Substitutions in a minibinder against a Lactococcus PTS EIIB component

The binder covers a mostly helical surface on the EIIB component of a PTS system transporter from Lactococcus. The patch mixes hydrophobic, polar and charged side chains, and includes a short loop bearing a phenylalanine and an asparagine. All structures and binding changes here are computed predictions, not experimental observations.

Target sequence: MLQIGLFCTTSLSGTILIGLLKEKIKDFEKEIKVMSFPLSEVLMVGKDCDCILLSPQARFNYQKIKKEFSDEKLIMIPAEDFVSDDVSRIAEAIKAKLK

Starting binder, 94 residues: SFKEEFLEFYKNPKVQRYLKLAERLDYLMKRFKKLAKEKGVVSEEYKRIYDKADKLEDKFSDAANNGEAIEKIEEFEKELKEILEEMEEFLKRN

Co-folded model of the target and the binder:
């Protein structure tokens, strides 16, 4: 089972995004669990994730977060994609990281 | 330590409030850009509001990188709320 963590500041936008992503990646060859966490927890919880999704609000500290994790785990979500009904770009980025 | 500075930033209630407002701005910015694209012409009012938002983004990012964001957070929040108000009024009229 692969763990995807979404690290964001609001639960509503994160909940909607998780639902859309689960549907888009349900056919992935491995079982995936997608959960959201507060941004303050990324340095701790992110260590247990196979893929780390950073909400746009992490952009102000992205360079510092990059120092703690492999680029192969990190996806910095652009604001335009985070507020979109179309999660295709995020889903493709996840699939590329999980290969 | 970096971990302590990171936690201080994201756990600070005023920073959390600012970041929630910034997320609302990101949401409105998508509608703002969509409206401009549909009309095919950008007004001086559109350009002014967009430039204010872009400038605030740069200022806050610099302050966060320099460890100064919490010190200036009330000033940043005031500016952000003004931009949100202007953008919301613009979207209502257009």
């Amino acid at each position: 089972m692969l763990q995807i963590g979404l690290f964001c500041t609001t639960s509503l936008s994160g909940t909607i995004l998780i639902g859309l992503l689960k549907e888009k990646i349900k056919d992935f060859e491995k079982e995936i669990k997608v959960m959201s966490f507060p941004l303050s927890e990324v340095l701790m919880v992110g260590k247990d994730c196979d893929c780390i999704l950073l909400s746009p609000q992490a952009r102000f500290n992205y360079q510092k977060i990059k120092k703690e994790f492999s680029d192969e785990k990190l996806i910095m979500i652009p604001a335009e994609d985070f507020v979109s009904d179309d999660v295709s770009r995020i889903a493709e980025a996840i699939k590329a990281k999980l290969k | 330590s970096f971990k302590e500075e990171f936690l201080e930033f994201y756990k600070n209630p005023k920073v959390q409030r600012y970041l929630k407002l910034a997320e609302r701005l990101d949401y409105l910015m998508k509608r703002f850009k969509k409206l401009a694209k549909e009309k095919g012409v950008v007004s001086e009012e559109y350009k002014r509001i967009y430039d204010k938002a872009d400038k605030l983004e740069d200022k806050f990012s610099d302050a966060a990188n320099n460890g100064e964001a919490i010190e200036k957070i009330e000033e940043f929040e005031k500016e952000l709320k003004e931009i949100l108000e202007e953008m919301e009024e613009f979207l209502k009229r257009n």

At the start, binder helix 1 lays Phe2, Phe6 and Tyr10 across the target region around Leu39, Leu43, Asn61 and Lys64. Helix 2 runs past target Gln57 toward Ala79 and Val83. Binder Asp26 on helix 2 and Glu57 on helix 3 both form salt bridges with target Arg59, while binder Leu19 and Phe60 meet the target's own Phe60.

Design 1 evaluates Y10F+A22G, which is predicted to hurt binding. Binder Tyr10 rests on target Leu39, Ser40 and Asn61, and hydrogen bonds to Asn61 and the Gln57 backbone. Binder Ala22 has no stable target contact. The variant cannot be placed reliably, so its contacts are unknown. Phenylalanine lacks the bonding hydroxyl and glycine may loosen helix 2, so either could be responsible.

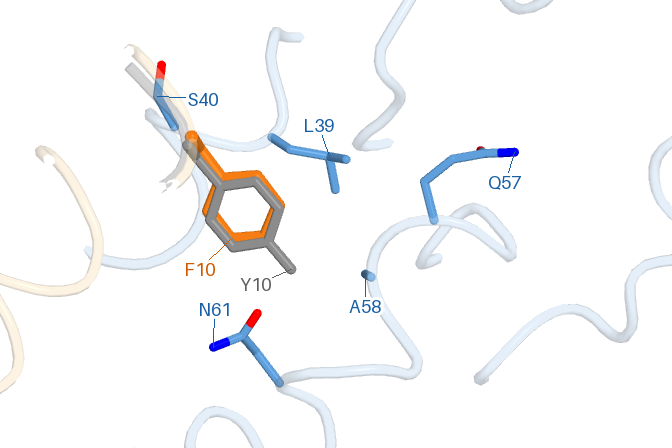
Y10F beside target Leu39, Ser40, Gln57 and Asn61, with the old side chain gray, the new one orange and target residues blue. Dashes in these pictures mark polar contacts in a single prediction; some don't hold up in repeat predictions, and the text doesn't count them.

Design 2 carries K3A+F60L, and its complex is predicted to be looser than that of the running best, still the starting binder. Binder Lys3 only grazes target Leu43 and Met44, whereas binder Phe60 sits against target Phe60. No dependable binding geometry emerges. Losing the aromatic pairing is a plausible cause, though the two substitutions are not separated.

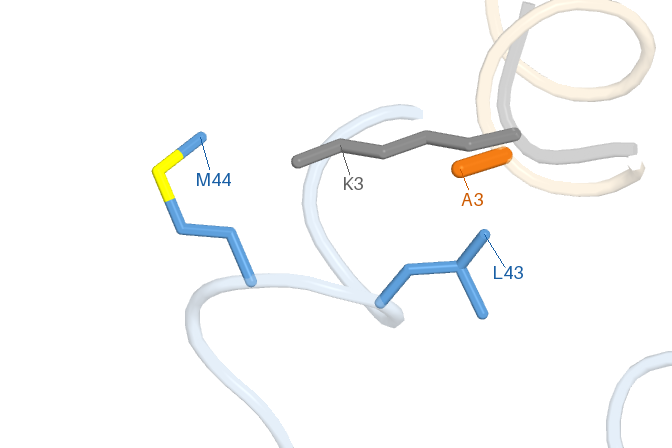
K3A near target Leu43 and Met44.

Introduced in design 3, K3H+K30Y is a predicted improvement for binding. Binder His3 settles against target Leu43, which the lysine only brushes. On helix 2, Lys30 contacts target Val83 alone, while Tyr30 spreads over Glu80, Val83 and Ser84. Both rings seem to offer more packing surface than a flexible lysine, and the pair is carried forward together.

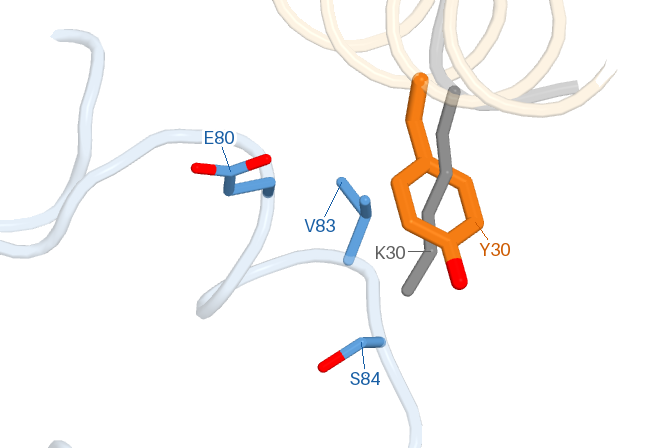
K30Y with target Glu80, Val83 and Ser84.

As I read the prediction for design 4, L7V is a gain for binding. Leu7 on binder helix 1 presses on target Ser40, and the shorter valine hardly reaches it. Binder Phe2 also loses target Leu43, binder Lys11 loses Ser40, and binder Asp26 loses a hydrogen bond to target Gln57. These losses do not explain the gain. Val7 joins the running best.

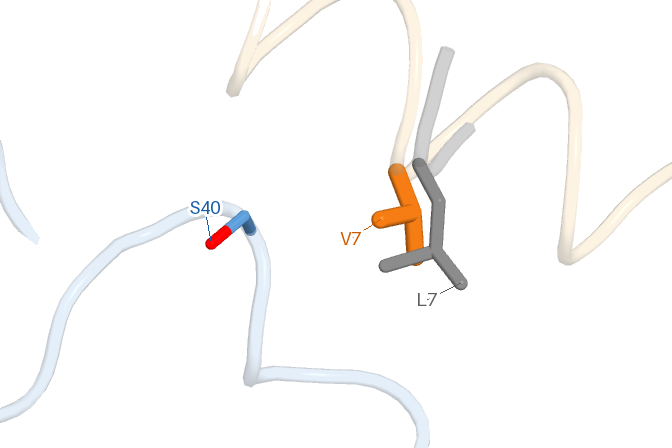
L7V next to target Ser40.

With the running best as the baseline, F2L+D26E in design 5 lowers predicted affinity. Binder Leu2 keeps the phenylalanine's contacts with target Lys64 and Glu68 and adds Leu43, while neighboring helix 1 contacts rearrange. Binder Glu26, like the aspartate, pairs with target Arg59 and touches Ala79. The contacts show no clear cause, and the pair is dropped.

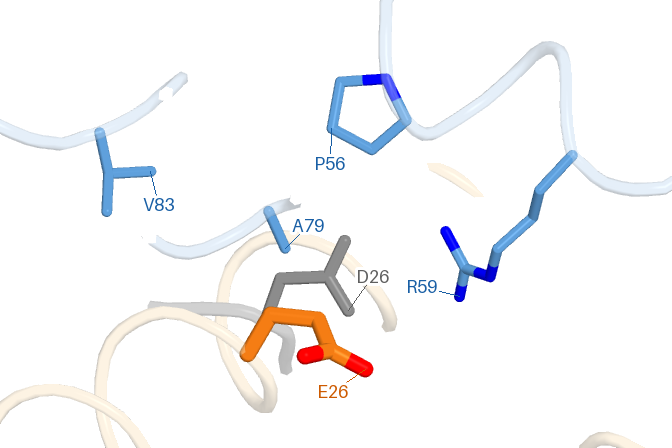
D26E among target Pro56, Arg59, Ala79 and Val83.

Design 6 tests Y10R+Y27M, which hurts modelled binding severely. It replaces binder Tyr10, with its packing and its hydrogen bonds to target Gln57 and Asn61, and binder Tyr27, which leans on target Val83. The resulting complex is too uncertain to read. A long, positive arginine may fit the position 10 site poorly, but the methionine could also contribute.

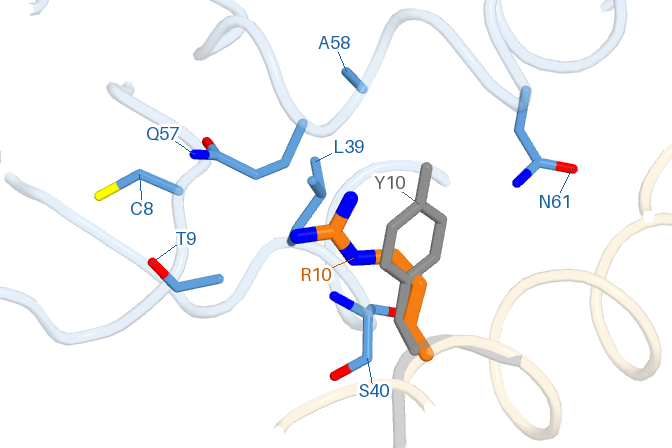
Y10R laid onto the earlier design's pose, near target Leu39, Ser40, Gln57 and Asn61.

Design 7 bears V7I+Y10E, and its complex is expected to be about as tight as the running best's. Binder Ile7, like valine, only skims target Ser40. Binder Glu10 gives up the bond to the target Gln57 backbone but still lies against Leu39 and Ser40 and hydrogen bonds to Asn61. This suggests that a ring is dispensable here if the side chain can still partner Asn61. Neither substitution is kept.

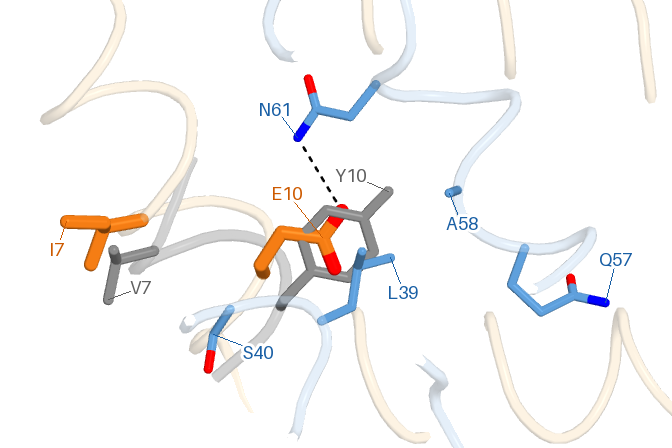
Y10E and V7I with target Leu39, Ser40, Gln57 and Asn61.

Introduced alone in design 8, D26E is a large predicted setback. The salt bridge to target Arg59 and the contact with Ala79 both persist. Elsewhere, binder Tyr30 loses target Ser84 and binder Ser61 gains target Phe60. Since the charge is unchanged, I infer that the extra methylene suits the spacing poorly, which may also account for design 5.

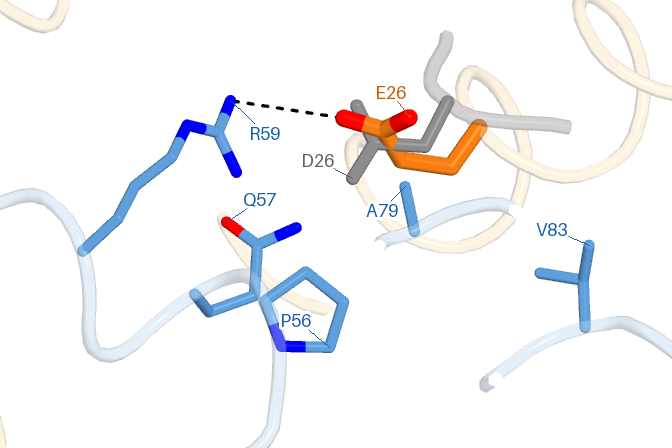
D26E with target Gln57, Arg59, Ala79 and Val83.

My reading of design 9 is that Y10R+A64L is a heavy loss for computed binding. Binder Ala64 on helix 3 makes only glancing contact with target Phe60 and Lys64, and no trustworthy pose shows where leucine would go. Arg10, shared with design 6, is the likelier culprit.

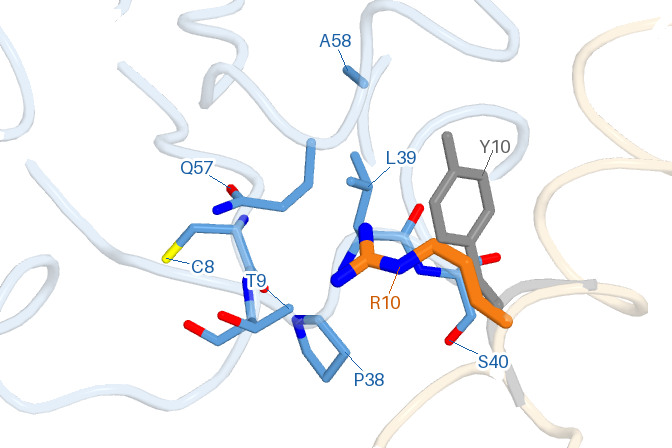
Y10R superimposed on the earlier design's pose, beside target Thr9, Leu39, Ser40 and Gln57.

Relative to the running best, F2L alone in design 10 raises predicted affinity. Binder Leu2 reaches target Leu43 while retaining the phenylalanine's partners, Lys64 and Glu68. Binder His3 shifts from target Leu43 and Glu68 to Met44, and target Lys64 gains a salt bridge with binder Glu5 and a backbone hydrogen bond with binder Asn65. The smaller side chain may let helix 1 seat better. Leu2 is carried forward, and the loss in design 5 now points to D26E.

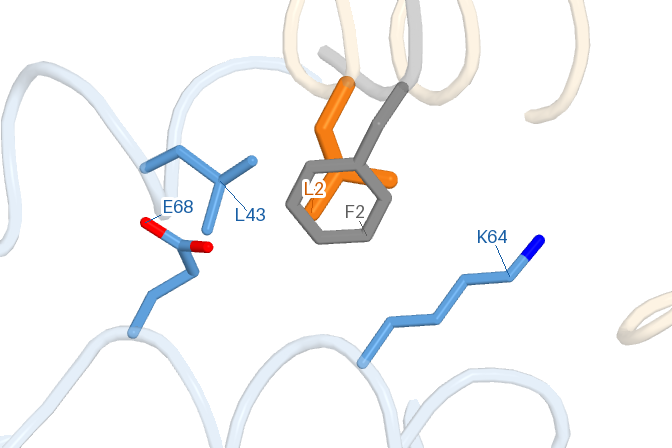
F2L against target Leu43, Lys64 and Glu68.

Design 11 evaluates F60Y, which is predicted to hurt binding greatly. The binder's new tyrosine still meets target Phe60, but binder Glu57 loses that ring, binder Tyr10 loses its bond to target Gln57, and binder Tyr30 loses target Glu80, which pairs with binder Lys33 instead. The added hydroxyl may be hard to accommodate in this hydrophobic spot, shifting the wider interface.

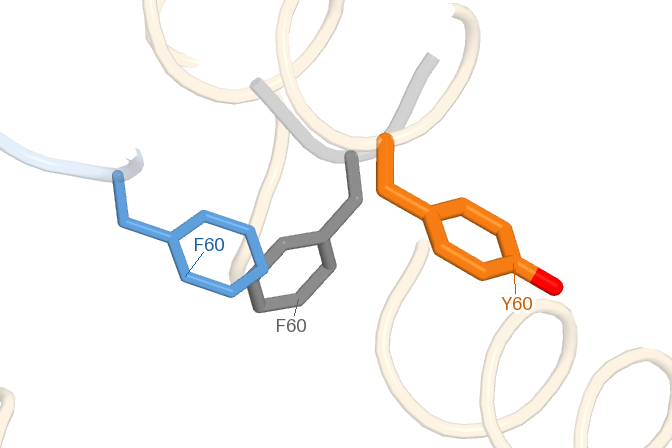
Binder F60Y facing target Phe60.

With A64K, design 12 is predicted to form a looser complex than the running best. Binder Ala64 has a backbone hydrogen bond with target Lys64. The new lysine bonds to target Asn61 instead, but brings its positive charge close to target Lys64, and the backbone bond from binder Asn65 disappears. Repulsion probably outweighs the new bond.

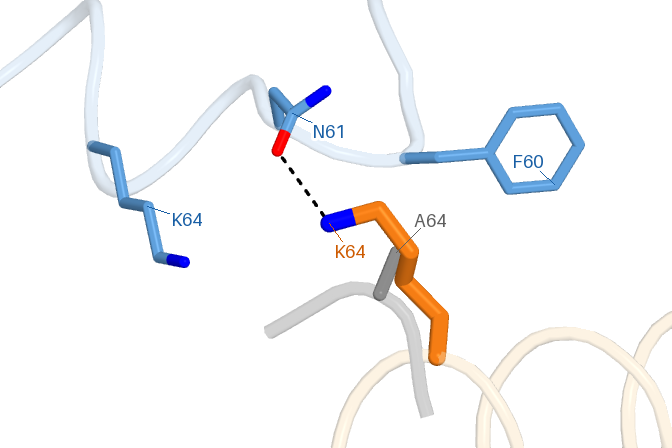
Binder A64K near target Phe60, Asn61 and Lys64.

Introduced by itself in design 13, Y10R is a major setback for predicted binding. Binder Tyr10 here contacts target Thr9, Leu39 and Ser40 and bonds to Gln57 and Asn61, whereas the arginine variant again has no reliable placement. This substitution is therefore enough to do the damage. Given the tolerance of glutamate in design 7, positive charge or length seems a likelier cause than loss of the ring.

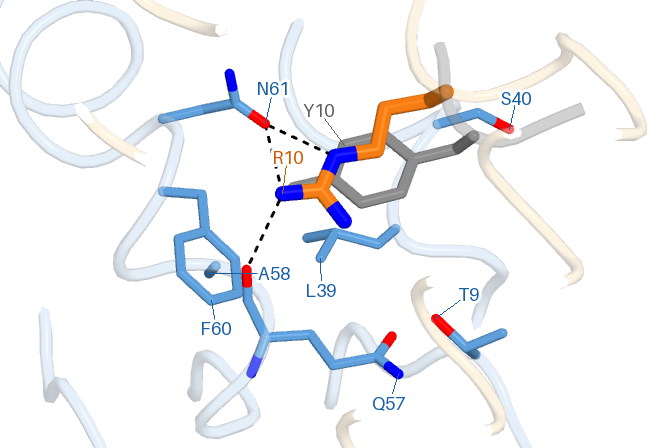
Y10R among target Thr9, Leu39, Ser40, Gln57 and Asn61.

As I see design 14, D26Q+Y30E is a large predicted loss. Neutral binder Gln26 keeps target Ala79 but forfeits the salt bridge to Arg59. Binder Glu30 loses the tyrosine's contacts with target Val83 and Ser84 and sets a negative charge beside Glu80. Both changes look electrostatically unfavorable, and their shares cannot be separated.

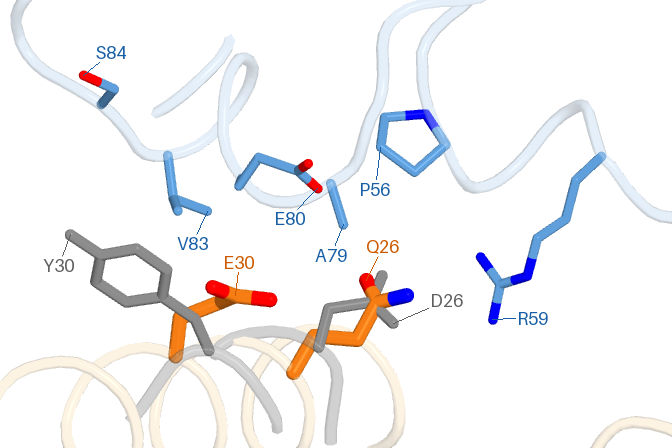
D26Q and Y30E with target Arg59, Ala79, Glu80, Val83 and Ser84.

Taking the running best as the baseline, A22I+A64V in design 15 raises computed affinity. Binder Ile22 reaches target Phe60 from helix 2, where alanine has no lasting contact, and binder Val64 meets the same ring from helix 3. The backbone hydrogen bonds involving target Lys64 and Gln57 are lost, as is binder Glu57's packing against target Arg59. Burying the target's ring more fully appears to repay these costs. Both substitutions enter the running best.

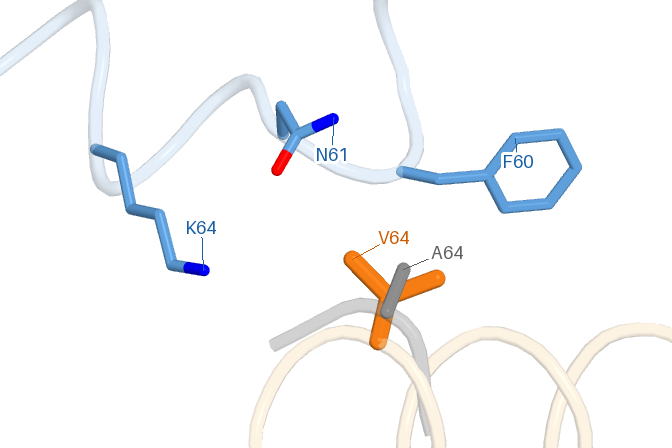
A64V beside target Phe60, Asn61 and Lys64.

Design 16 tests I22Y+E57W, which hurts predicted binding. Binder Tyr22 extends from target Phe60 to Arg59, and binder Trp57 lies against both, but the Glu57 salt bridge to Arg59 is gone. Extra aromatic surface may be a poor trade for that charge pair, or two large rings may crowd the site. The running best stands.

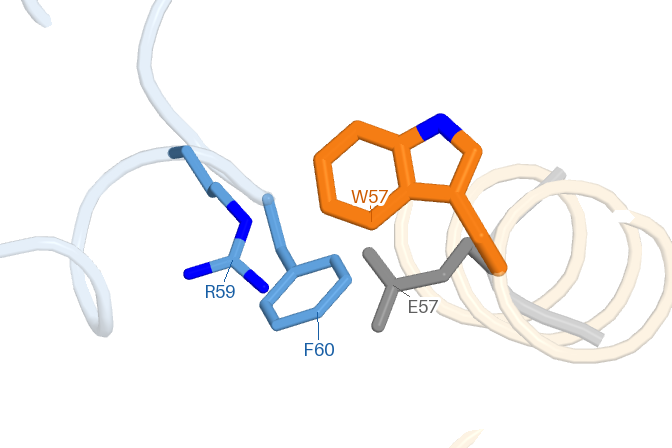
E57W with target Arg59 and Phe60.

Introduced in design 17, E23G is predicted to be neutral for binding. Binder Glu23 on helix 2 touches and hydrogen bonds to target Gln57, which glycine scarcely reaches, while binder Tyr27 picks up target Val83. The bond seems either to matter little or to be offset by the new contact. Glu23 stays.

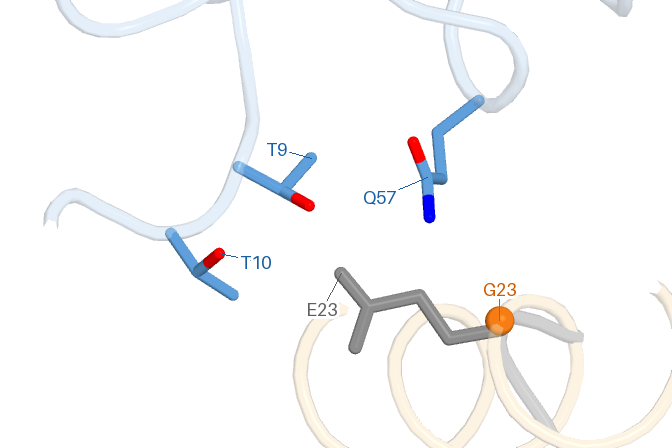
E23G near target Thr9, Thr10 and Gln57.

The overall best is design 15, carrying F2L+K3H+L7V+A22I+K30Y+A64V. It is predicted to bind far better than the starting binder, and its interface is modelled with confidence.

Final sequence: SLHEEFVEFYKNPKVQRYLKLIERLDYLMYRFKKLAKEKGVVSEEYKRIYDKADKLEDKFSDAVNNGEAIEKIEEFEKELKEILEEMEEFLKRN

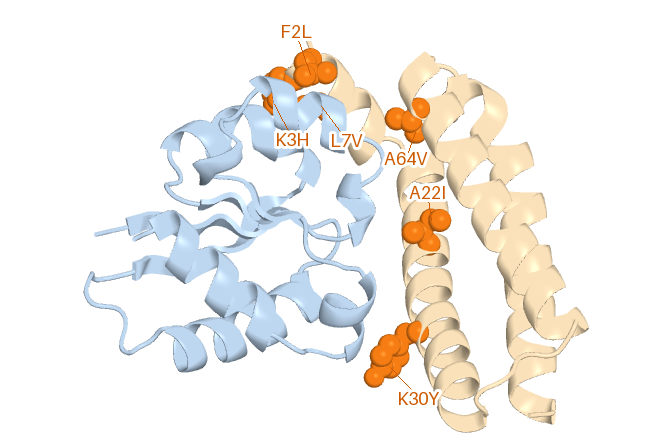
The final complex, with the target pale blue, the binder pale orange and side chains that differ from the start as orange spheres.

The predictions favor a binder that surrounds target Phe60 with nonpolar side chains, here Leu19, Ile22, Phe60 and Val64, and meets target Arg59 with two acids, a short Asp26 and Glu57. On binder helix 1, they favor Leu2 and Phe6 over target Leu43, a compact Val7 by target Ser40, and a residue at position 10 that packs against target Leu39 and hydrogen bonds to Asn61. Binder Tyr30, covering target Glu80, Val83 and Ser84, is favored jointly with His3. In the binder, the predictions argue against arginine at 10, glutamate at 26, tyrosine at 60 and lysine at 64. On the weaker evidence of paired substitutions, they also disfavor removing either salt bridge to target Arg59 or placing an acid beside target Glu80.